This handout starts with an antibody Fv, a paired heavy-chain and light-chain variable region, posed against a DUF4429 domain-containing protein from Ignavibacteriota. The effects on binding described here are estimates from modelled structures, and no experiment has tested them.

Target sequence: MLYSIPFSFPETYGGLAETDGIARFDGEHLTLEFQVRDSVFGVVKSEVKEITLPVEEIATVHYKRGRFSGRLSIRSHKIVQEIPVQKGGEFILSFKRRHRDEGEEFASILQLRVSEAKLRRLEGE

Starting design: VH: EVQLVESGGGLVQPGRSLTLSCGASGFTFSSYRMHWVRQAPGKGLEWVSGISRSGKFAGYADSVKGRFIISRDNAKNSLYLHMRSLTAEDTALYYCAKNNEGGRPGHGGLSYWGQGTLVTVSS VL: QSVLTQPPSVSAAPGQKVAISCSGSTSKIERNDVSWYQQFPGTAPKLLLYDDNKRPSGIPDRFSGSKSGTSATLGITGLQTGDEAVYFCSTYLYFSMVLLFGGGTKLTVL

Folding the sequences together gives this model.
Amino acid sequence: MLYSIPFSFPETYGGLAETDGIARFDGEHLTLEFQVRDSVFGVVKSEVKEITLPVEEIATVHYKRGRFSGRLSIRSHKIVQEIPVQKGGEFILSFKRRHRDEGEEFASILQLRVSEAKLRRLEGE
Amino acid sequence: EVQLVESGGGLVQPGRSLTLSCGASGFTFSSYRMHWVRQAPGKGLEWVSGISRSGKFAGYADSVKGRFIISRDNAKNSLYLHMRSLTAEDTALYYCAKNNEGGRPGHGGLSYWGQGTLVTVSS
Amino acid sequence: QSVLTQPPSVSAAPGQKVAISCSGSTSKIERNDVSWYQQFPGTAPKLLLYDDNKRPSGIPDRFSGSKSGTSATLGITGLQTGDEAVYFCSTYLYFSMVLLFGGGTKLTVL
Repeated sequence: MLYSIPFSFPETYGGLAETDGIARFDGEHLTLEFQVRDSVFGVVKSEVKEITLPVEEIATVHYKRGRFSGRLSIRSHKIVQEIPVQKGGEFILSFKRRHRDEGEEFASILQLRVSEAKLRRLEGE
Repeated sequence: EVQLVESGGGLVQPGRSLTLSCGASGFTFSSYRMHWVRQAPGKGLEWVSGISRSGKFAGYADSVKGRFIISRDNAKNSLYLHMRSLTAEDTALYYCAKNNEGGRPGHGGLSYWGQGTLVTVSS
Repeated sequence: QSVLTQPPSVSAAPGQKVAISCSGSTSKIERNDVSWYQQFPGTAPKLLLYDDNKRPSGIPDRFSGSKSGTSATLGITGLQTGDEAVYFCSTYLYFSMVLLFGGGTKLTVL
């Protein structure tokens, strides 16, 4: 089953860049498709980046449903260099207010599969 | 100038298969999501399928799911629709269409459409 | 029941204005972006509006879009005989990756 949701990275370079993206999850891999634009000198068309993380590379998942947005915090085992804003290996996917319920569902499915992957690793090592 | 040229339509018997092609030019093909939309004679528009920039993710209308496969070859600037188990209800003009926004996945409209290729499914 | 509902036809005189509705649900309309297409007989559809109310280059400002709750509206002012066409609304359902079209509205300019 495939799930997708529009997202942005919050506070990209202190507002000097903008991001728009789609997060996709197929039960095994989290895929982030996004564009980073330099907003200082007007419209600059940049390449769309695509990053794929298997659930085995995800350490924690936490969703915060806010009044005006949903925020999905993800910590990976390794730093993902292409993601423009990270703190201590954690990055945040921000969802618009209208997508908060779908964001919660997306987060729940991702957390379930990450937890199952952790269990398999402990049992099969 | 953006151009989308569909081909591969024709008359086919029920239960048979057909592959449609769409050749693209005038834009960076690999930067855009692509779609197939069909229109039965005298009827409205029906979305058939869409495909991500890389070709890794695809969506399908319920009426074609399991029978049709969308694919793309970014090296050849080509979009395909592989249609199997055709029925009379698949008779339509099939359009190739390009998403509007090159750098913003997941939104926008279908900014450019081809002229369509006609598929007729009849005994 | 995944249908976007449009009136089958509308009409108005040259120079007047018209509104074409597109009714759906919270999951189809309110949560998602609406686009509109114009189609003349024998031709491919043309994108008229996207992201609820944005016009592509070359679309005059007498075409406008709005959205309220579970309904979207295409507004056309200063009607011309050349505006006679079928108008389709469309939504992209982000979560399911599905694109939907309304049934279309035939506009007649009398």

Residues are numbered sequentially along each chain. In the starting pose, the heavy chain lies over a charged stretch of the target. Its Arg53 forms a salt bridge with target Glu33, its Lys56 pairs with target Glu50, and its Phe57 rests on target Leu2, Arg24 and Thr31. The light chain covers a greasier patch. Its Tyr94 sits against target Pro6 and Ile22, while its Phe95 nestles among target Tyr3, Glu102, Glu105 and Phe106. Light-chain Asp33 adds a salt bridge to target Arg98.

Each trial changes the current lead, meaning the best design so far. Try to answer each question before reading on.

Trial 1: the heavy-chain CDR-H3 loop

Where does heavy-chain His107Phe stand relative to the current lead, here the starting design?

Result: Ahead, by prediction. His107Phe is carried forward. Neither the old histidine nor the new phenylalanine holds a steady contact with the target, so the contacts do not explain the gain. An indirect effect through the loop is possible, but the model does not show one.

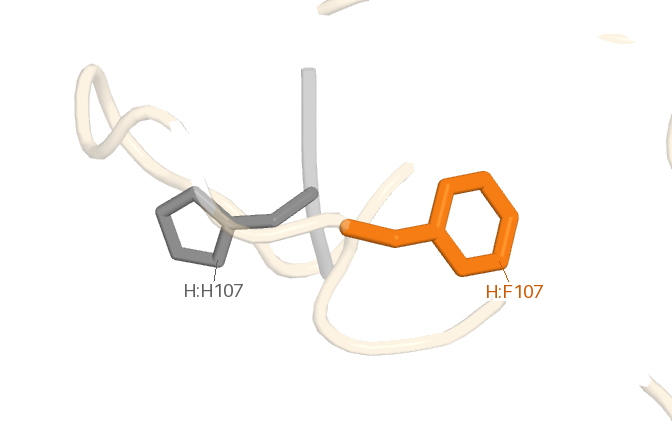
Heavy-chain His107Phe in close-up, old side chain gray and new one orange, with no target residue near enough to be drawn. The close-ups each come from a single predicted structure, whose polar contacts are dashed; only those that persist from model to model count as bonds in the text.

Trial 2: heavy-chain CDR-H2 and CDR-H3

If heavy-chain Phe57Leu + Gly102Ala is introduced, should we expect the binder to improve?

Result: No, a large decline is expected, and the lead is unchanged. Phe57 lies across target Leu2, Arg24 and Thr31, whereas Gly102 has no steady contact. The variant has no reliable modelled pose, so its new contacts cannot be read. Leucine is greasy but lacks the flat aromatic ring, which may matter here; the pairing leaves each replacement's share unknown.

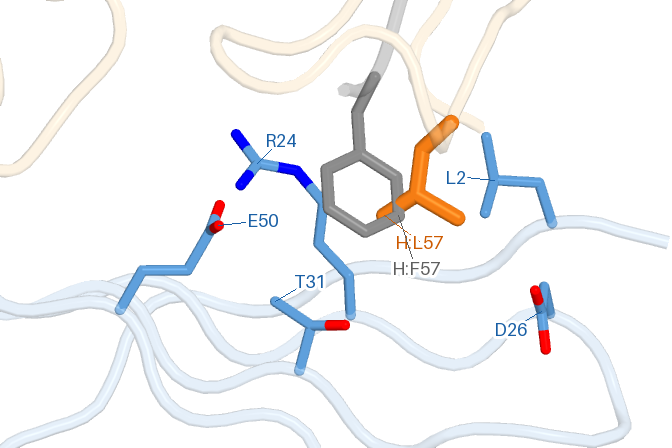
Heavy-chain Phe57Leu in close-up, with target Leu2, Arg24, Asp26, Thr31 and Glu50.

Trial 3: a loop from each chain

Could heavy-chain Asn99Asp + light-chain Ser96Gly boost binding to the target?

Result: No, it likely reduces predicted binding by a wide margin, and the lead stays put. Asn99, in CDR-H3, and Ser96, in CDR-L3, both lack steady target contacts beforehand. With the replacements, the model no longer settles on a trustworthy pose. Glycine can loosen a loop, which may contribute, but the contacts neither confirm this nor separate the two changes.

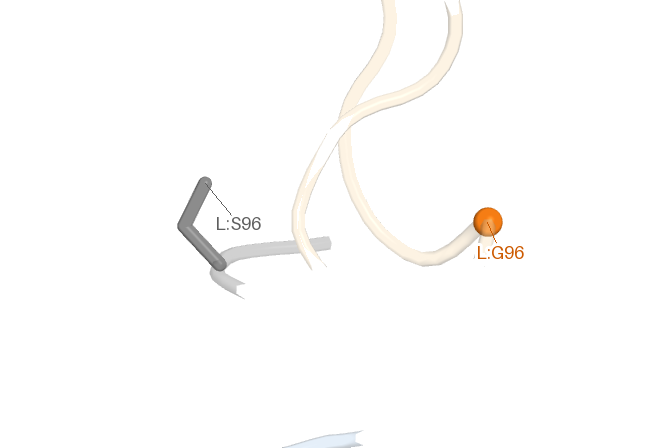
Light-chain Ser96Gly in close-up, laid onto the earlier design's pose, with no target residue near enough to be drawn.

Trial 4: heavy-chain CDR-H2 and light-chain CDR-L1

Where does heavy-chain Ser52Lys + light-chain Asn32Gly stand relative to the current lead?

Result: Behind, by prediction, so neither replacement is kept. Ser52 only grazes target Arg24 and Glu33; Lys52 rests on Arg24, placing two positive charges close together. Light-chain Gly32 gains a backbone hydrogen bond to target Arg98. The whole pose shifts, however, and heavy-chain Ser54 loses its hydrogen bond to target Glu50, while Phe57 loses Thr31. Repulsion between Lys52 and Arg24 is a plausible contributor.

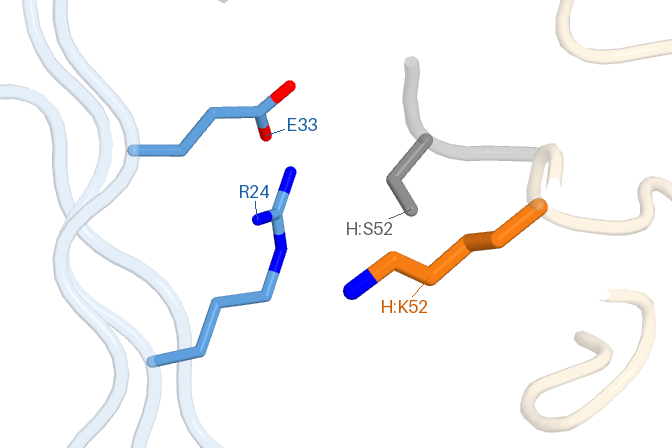
Heavy-chain Ser52Lys in close-up, with target Arg24 and Glu33.

Trial 5: heavy-chain positions 57 and 102

If heavy-chain Phe57Ser + Gly102Thr is introduced, should we expect the binder to improve?

Result: No, a decline is expected, and the lead stands. Phe57 touches target Leu2, Arg24 and Thr31; Ser57 keeps only Arg24. Residue 102 has no steady contact in either form. Light-chain Tyr94 and Met97 pick up packing on target Ile22 and Arg24, but heavy-chain Pro105 lets go of Gly21. The likely cost is the lost aromatic surface, since serine is small and polar, though the replacements are not tested apart.

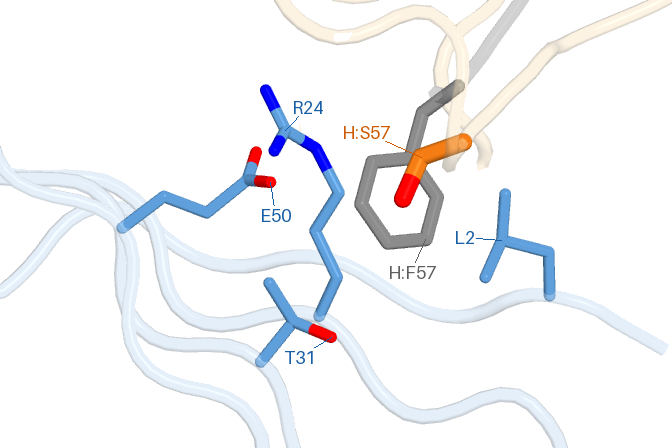
Heavy-chain Phe57Ser in close-up, with target Leu2, Arg24, Thr31 and Glu50.

Trial 6: heavy-chain CDR-H1 and light-chain CDR-L3

Could heavy-chain Ser31Asn + light-chain Ser96Lys boost binding to the target?

Result: Yes, it likely boosts predicted binding, and both replacements join His107Phe in the lead. The contacts say little about why. Ser31 sits at the fringe, brushing target Gln35 and Val48, and Asn31 merely brushes Val48. Light-chain residue 96 has no steady target contact before or after. The gain therefore belongs to the pair, with its cause unresolved.

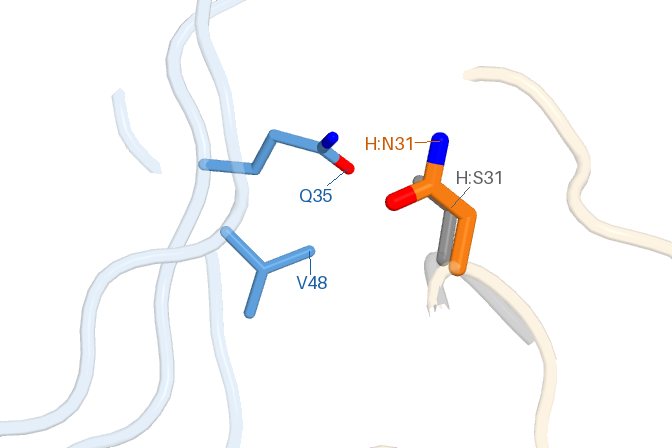
Heavy-chain Ser31Asn in close-up, with target Gln35 and Val48.

Trial 7: heavy-chain CDR-H2 and light-chain CDR-L1

Where does heavy-chain Ser52Met + light-chain Glu30Gly stand relative to the current lead?

Result: Far behind, by prediction, and the lead is kept. Ser52 lies lightly beside target Arg24 and Glu33, and light-chain Glu30 beside target Arg98. The variant yields no dependable pose. Methionine is much bulkier than serine, so crowding at position 52 is one possible reason; removing the negative charge of Glu30 near Arg98 could also matter.

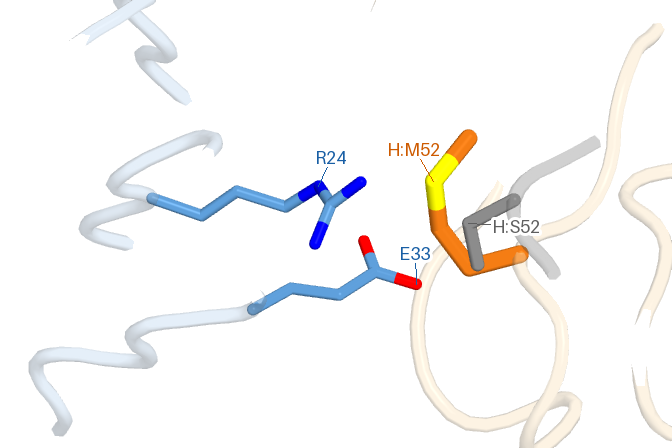
Heavy-chain Ser52Met in close-up, with target Arg24 and Glu33.

Trial 8: heavy-chain CDR-H3 and light-chain CDR-L3

If heavy-chain Gly103Asp + light-chain Phe95Thr is introduced, should we expect the binder to improve?

Result: No, a steep decline is expected, and the lead is unchanged. Gly103 offers a backbone hydrogen bond to target Arg37. Light-chain Phe95 packs against target Tyr3, Glu102, Glu105 and Phe106, and its backbone bonds with that of Ser4. No believable pose survives the pair. Threonine is too small to fill the space of a phenylalanine ring, a likely but unisolated part of the loss.

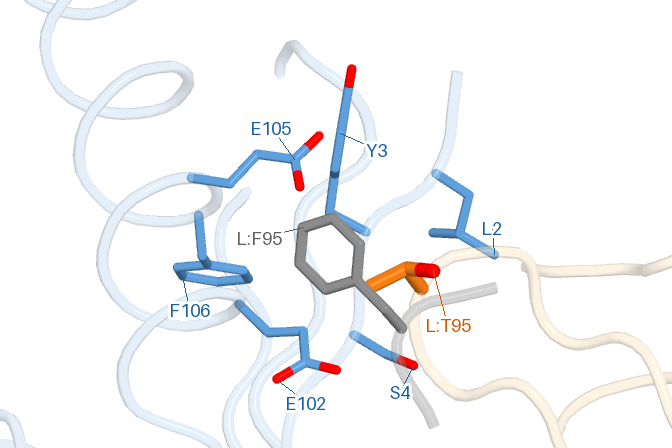
Light-chain Phe95Thr in close-up, with target Leu2, Tyr3, Ser4, Glu102, Glu105 and Phe106.

Trial 9: heavy-chain positions 52 and 108

Could heavy-chain Ser52Thr + Gly108Thr boost binding to the target?

Result: Yes, predicted binding likely rises, and both replacements enter the lead. Thr52 just grazes target Arg24, and Thr108 has no steady contact. Nearby, Lys56 trades its salt bridge with target Glu50 for a hydrogen bond to target Thr52, Gly103 gains a backbone hydrogen bond to Gln35, and Pro105 now packs on Glu33. Threonine is only slightly larger than serine, so it may fit where bulkier side chains struggle. The pair shares the credit.

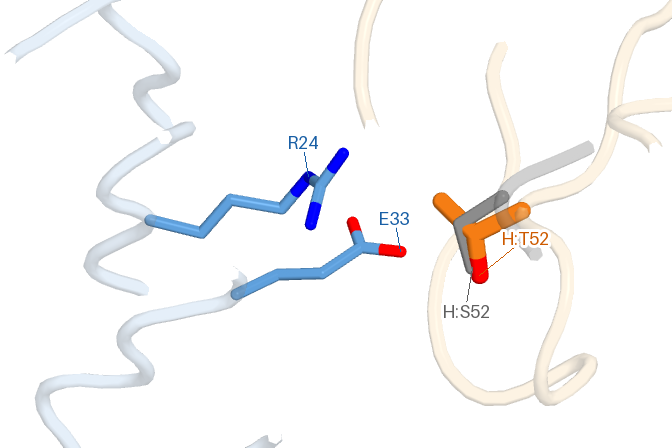
Heavy-chain Ser52Thr in close-up, with target Arg24 and Glu33.

Trial 10: three contact residues

Where does heavy-chain Pro105Asp + light-chain Tyr94Arg + light-chain Phe95Leu stand relative to the current lead?

Result: Far behind, by prediction, so the lead holds. All three original residues work at the interface: Pro105 packs on target Asp20, Glu33, Phe34 and Val48, Tyr94 on Pro6 and Ile22, and Phe95 on Tyr3, Glu102, Glu105 and Phe106. The model offers no credible pose for the variant. Placing charge at two packing positions probably hurts, but the three effects cannot be separated.

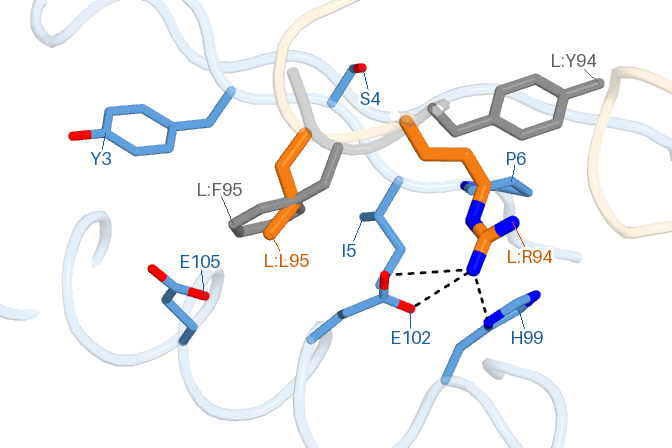
Light-chain Phe95Leu and Tyr94Arg in close-up, with target Tyr3, Ser4, Ile5, Pro6, His99, Glu102 and Glu105.

Trial 11: heavy-chain position 106

If heavy-chain Gly106Leu is introduced, should we expect the binder to improve?

Result: No meaningful change is expected, and the lead is not replaced. Gly106 scarcely meets target Ile22, while Leu106 packs on both Asp20 and Ile22. A greasy side chain suits Ile22, yet the added contact brings no clear predicted gain by itself.

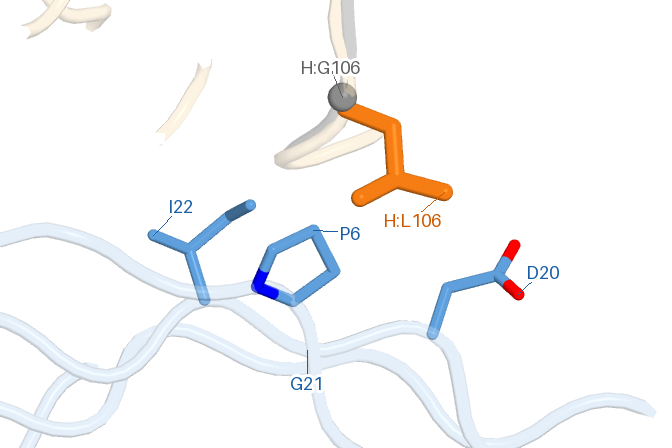
Heavy-chain Gly106Leu in close-up, with target Pro6, Asp20, Gly21 and Ile22.

Trial 12: three heavy-chain CDR-H3 positions

Could heavy-chain Asn99Glu + Gly106Leu + Leu110Met boost binding to the target?

Result: Yes, it likely boosts predicted binding, and all three replacements are carried forward. Leu106 now packs on target Pro6 and Ile22, a sensible greasy match. Residues 99 and 110 have no steady contact before or after. Pro105 gains Gln35, while Arg104 gives up a salt bridge with Asp20. Because Gly106Leu alone is level, the improvement may depend on the other replacements or on the combination.

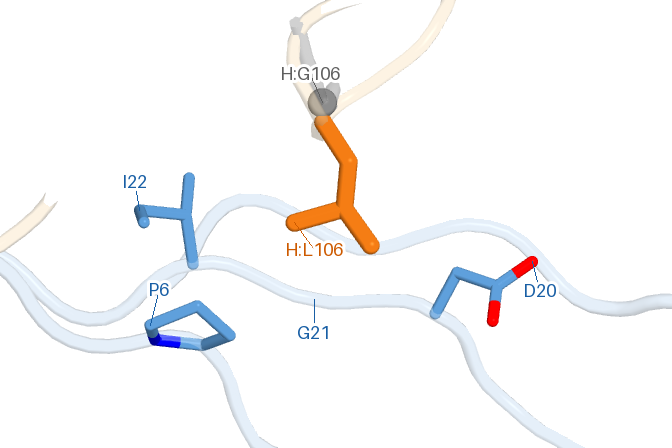
Heavy-chain Gly106Leu, within the triple variant, in close-up with target Pro6, Asp20, Gly21 and Ile22.

Trial 13: both chains

Where does heavy-chain Arg33His + heavy-chain Arg53Ala + light-chain Phe95Arg stand relative to the current lead?

Result: Behind, by prediction, and the lead stays. Ala53 loses the salt bridge with target Glu33 and the packing on Val48. Light-chain Arg95 gains a salt bridge with Glu105 and keeps Tyr3, but drops its packing on Glu102 and Phe106. Residue 33 grazes Glu33 either way. One new charge pair apparently does not repay the losses, though no single replacement can be blamed.

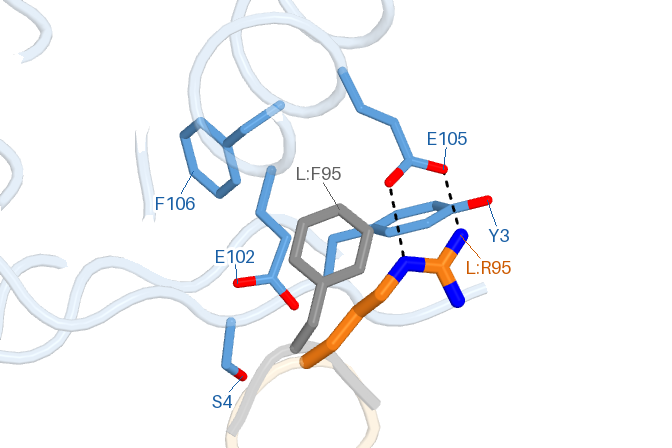
Light-chain Phe95Arg in close-up, with target Tyr3, Ser4, Glu102, Glu105 and Phe106.

Trial 14: heavy-chain CDR-H2

If heavy-chain Arg53Ser + Phe57Lys is introduced, should we expect the binder to improve?

Result: No, a large decline is expected, and the lead is retained. Ser53 has no steady contact, so the salt bridge with target Glu33 and the packing on Val48 vanish. Lys57 still touches Leu2 and Arg24 and gains a salt bridge with Asp26, but misses Thr31. Serine is too short and uncharged to replace Arg53, a probable part of the loss.

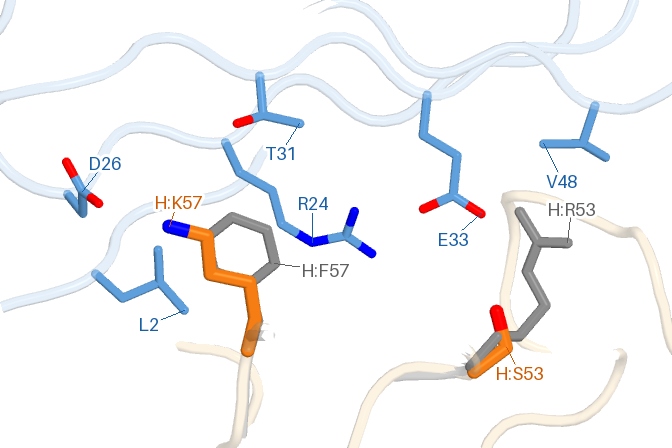
Heavy-chain Phe57Lys and Arg53Ser in close-up, with target Leu2, Arg24, Asp26, Thr31, Glu33 and Val48.

The overall best

The best design is the one from trial 12, predicted to be far better than the start. It carries heavy-chain Ser31Asn, Ser52Thr, Asn99Glu, Gly106Leu, His107Phe, Gly108Thr and Leu110Met, plus light-chain Ser96Lys.

Best design: VH: EVQLVESGGGLVQPGRSLTLSCGASGFTFSNYRMHWVRQAPGKGLEWVSGITRSGKFAGYADSVKGRFIISRDNAKNSLYLHMRSLTAEDTALYYCAKENEGGRPLFTGMSYWGQGTLVTVSS VL: QSVLTQPPSVSAAPGQKVAISCSGSTSKIERNDVSWYQQFPGTAPKLLLYDDNKRPSGIPDRFSGSKSGTSATLGITGLQTGDEAVYFCSTYLYFKMVLLFGGGTKLTVL

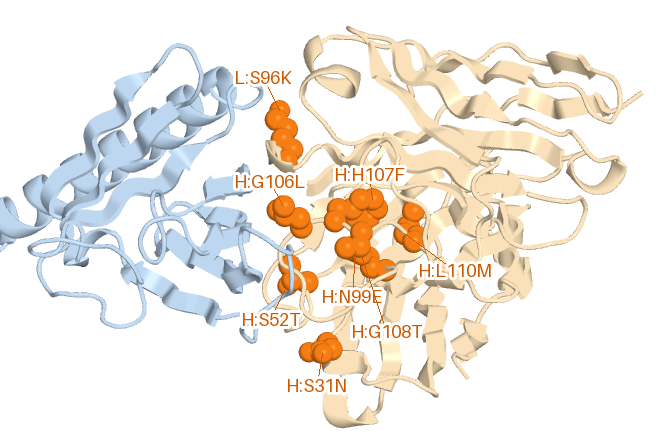
The whole final complex, target pale blue and binder pale orange, with side chains that differ from the start as orange spheres.

What this target wants from a binder

The predictions favor a heavy chain that keeps a long positive side chain at 53 to meet target Glu33, and an aromatic one at 57 over Leu2, Arg24 and Thr31. Leucine, serine and lysine at 57 all appear in losing combinations. At 52, small threonine appears in a winning pair, while lysine and methionine appear in losing ones. Pro105 offers compact packing across several target residues, and Leu106 adds greasy contact with Pro6 and Ile22, though its benefit alone is not shown.

On the light chain, the models favor aromatic Tyr94 against Pro6 and Ile22, and Phe95 in the pocket around Tyr3 and Phe106. Threonine, leucine and arginine at 95 all occur in losing combinations. Asp33 is untested but pairs sensibly with target Arg98.

Avoid trimming these aromatic residues, removing Arg53, or adding positive charge beside Arg24. Most of these lessons come from combined replacements, so treat them as leads to test one at a time. Positions away from the target, such as heavy-chain 107, can also shift the prediction for reasons the contacts do not reveal.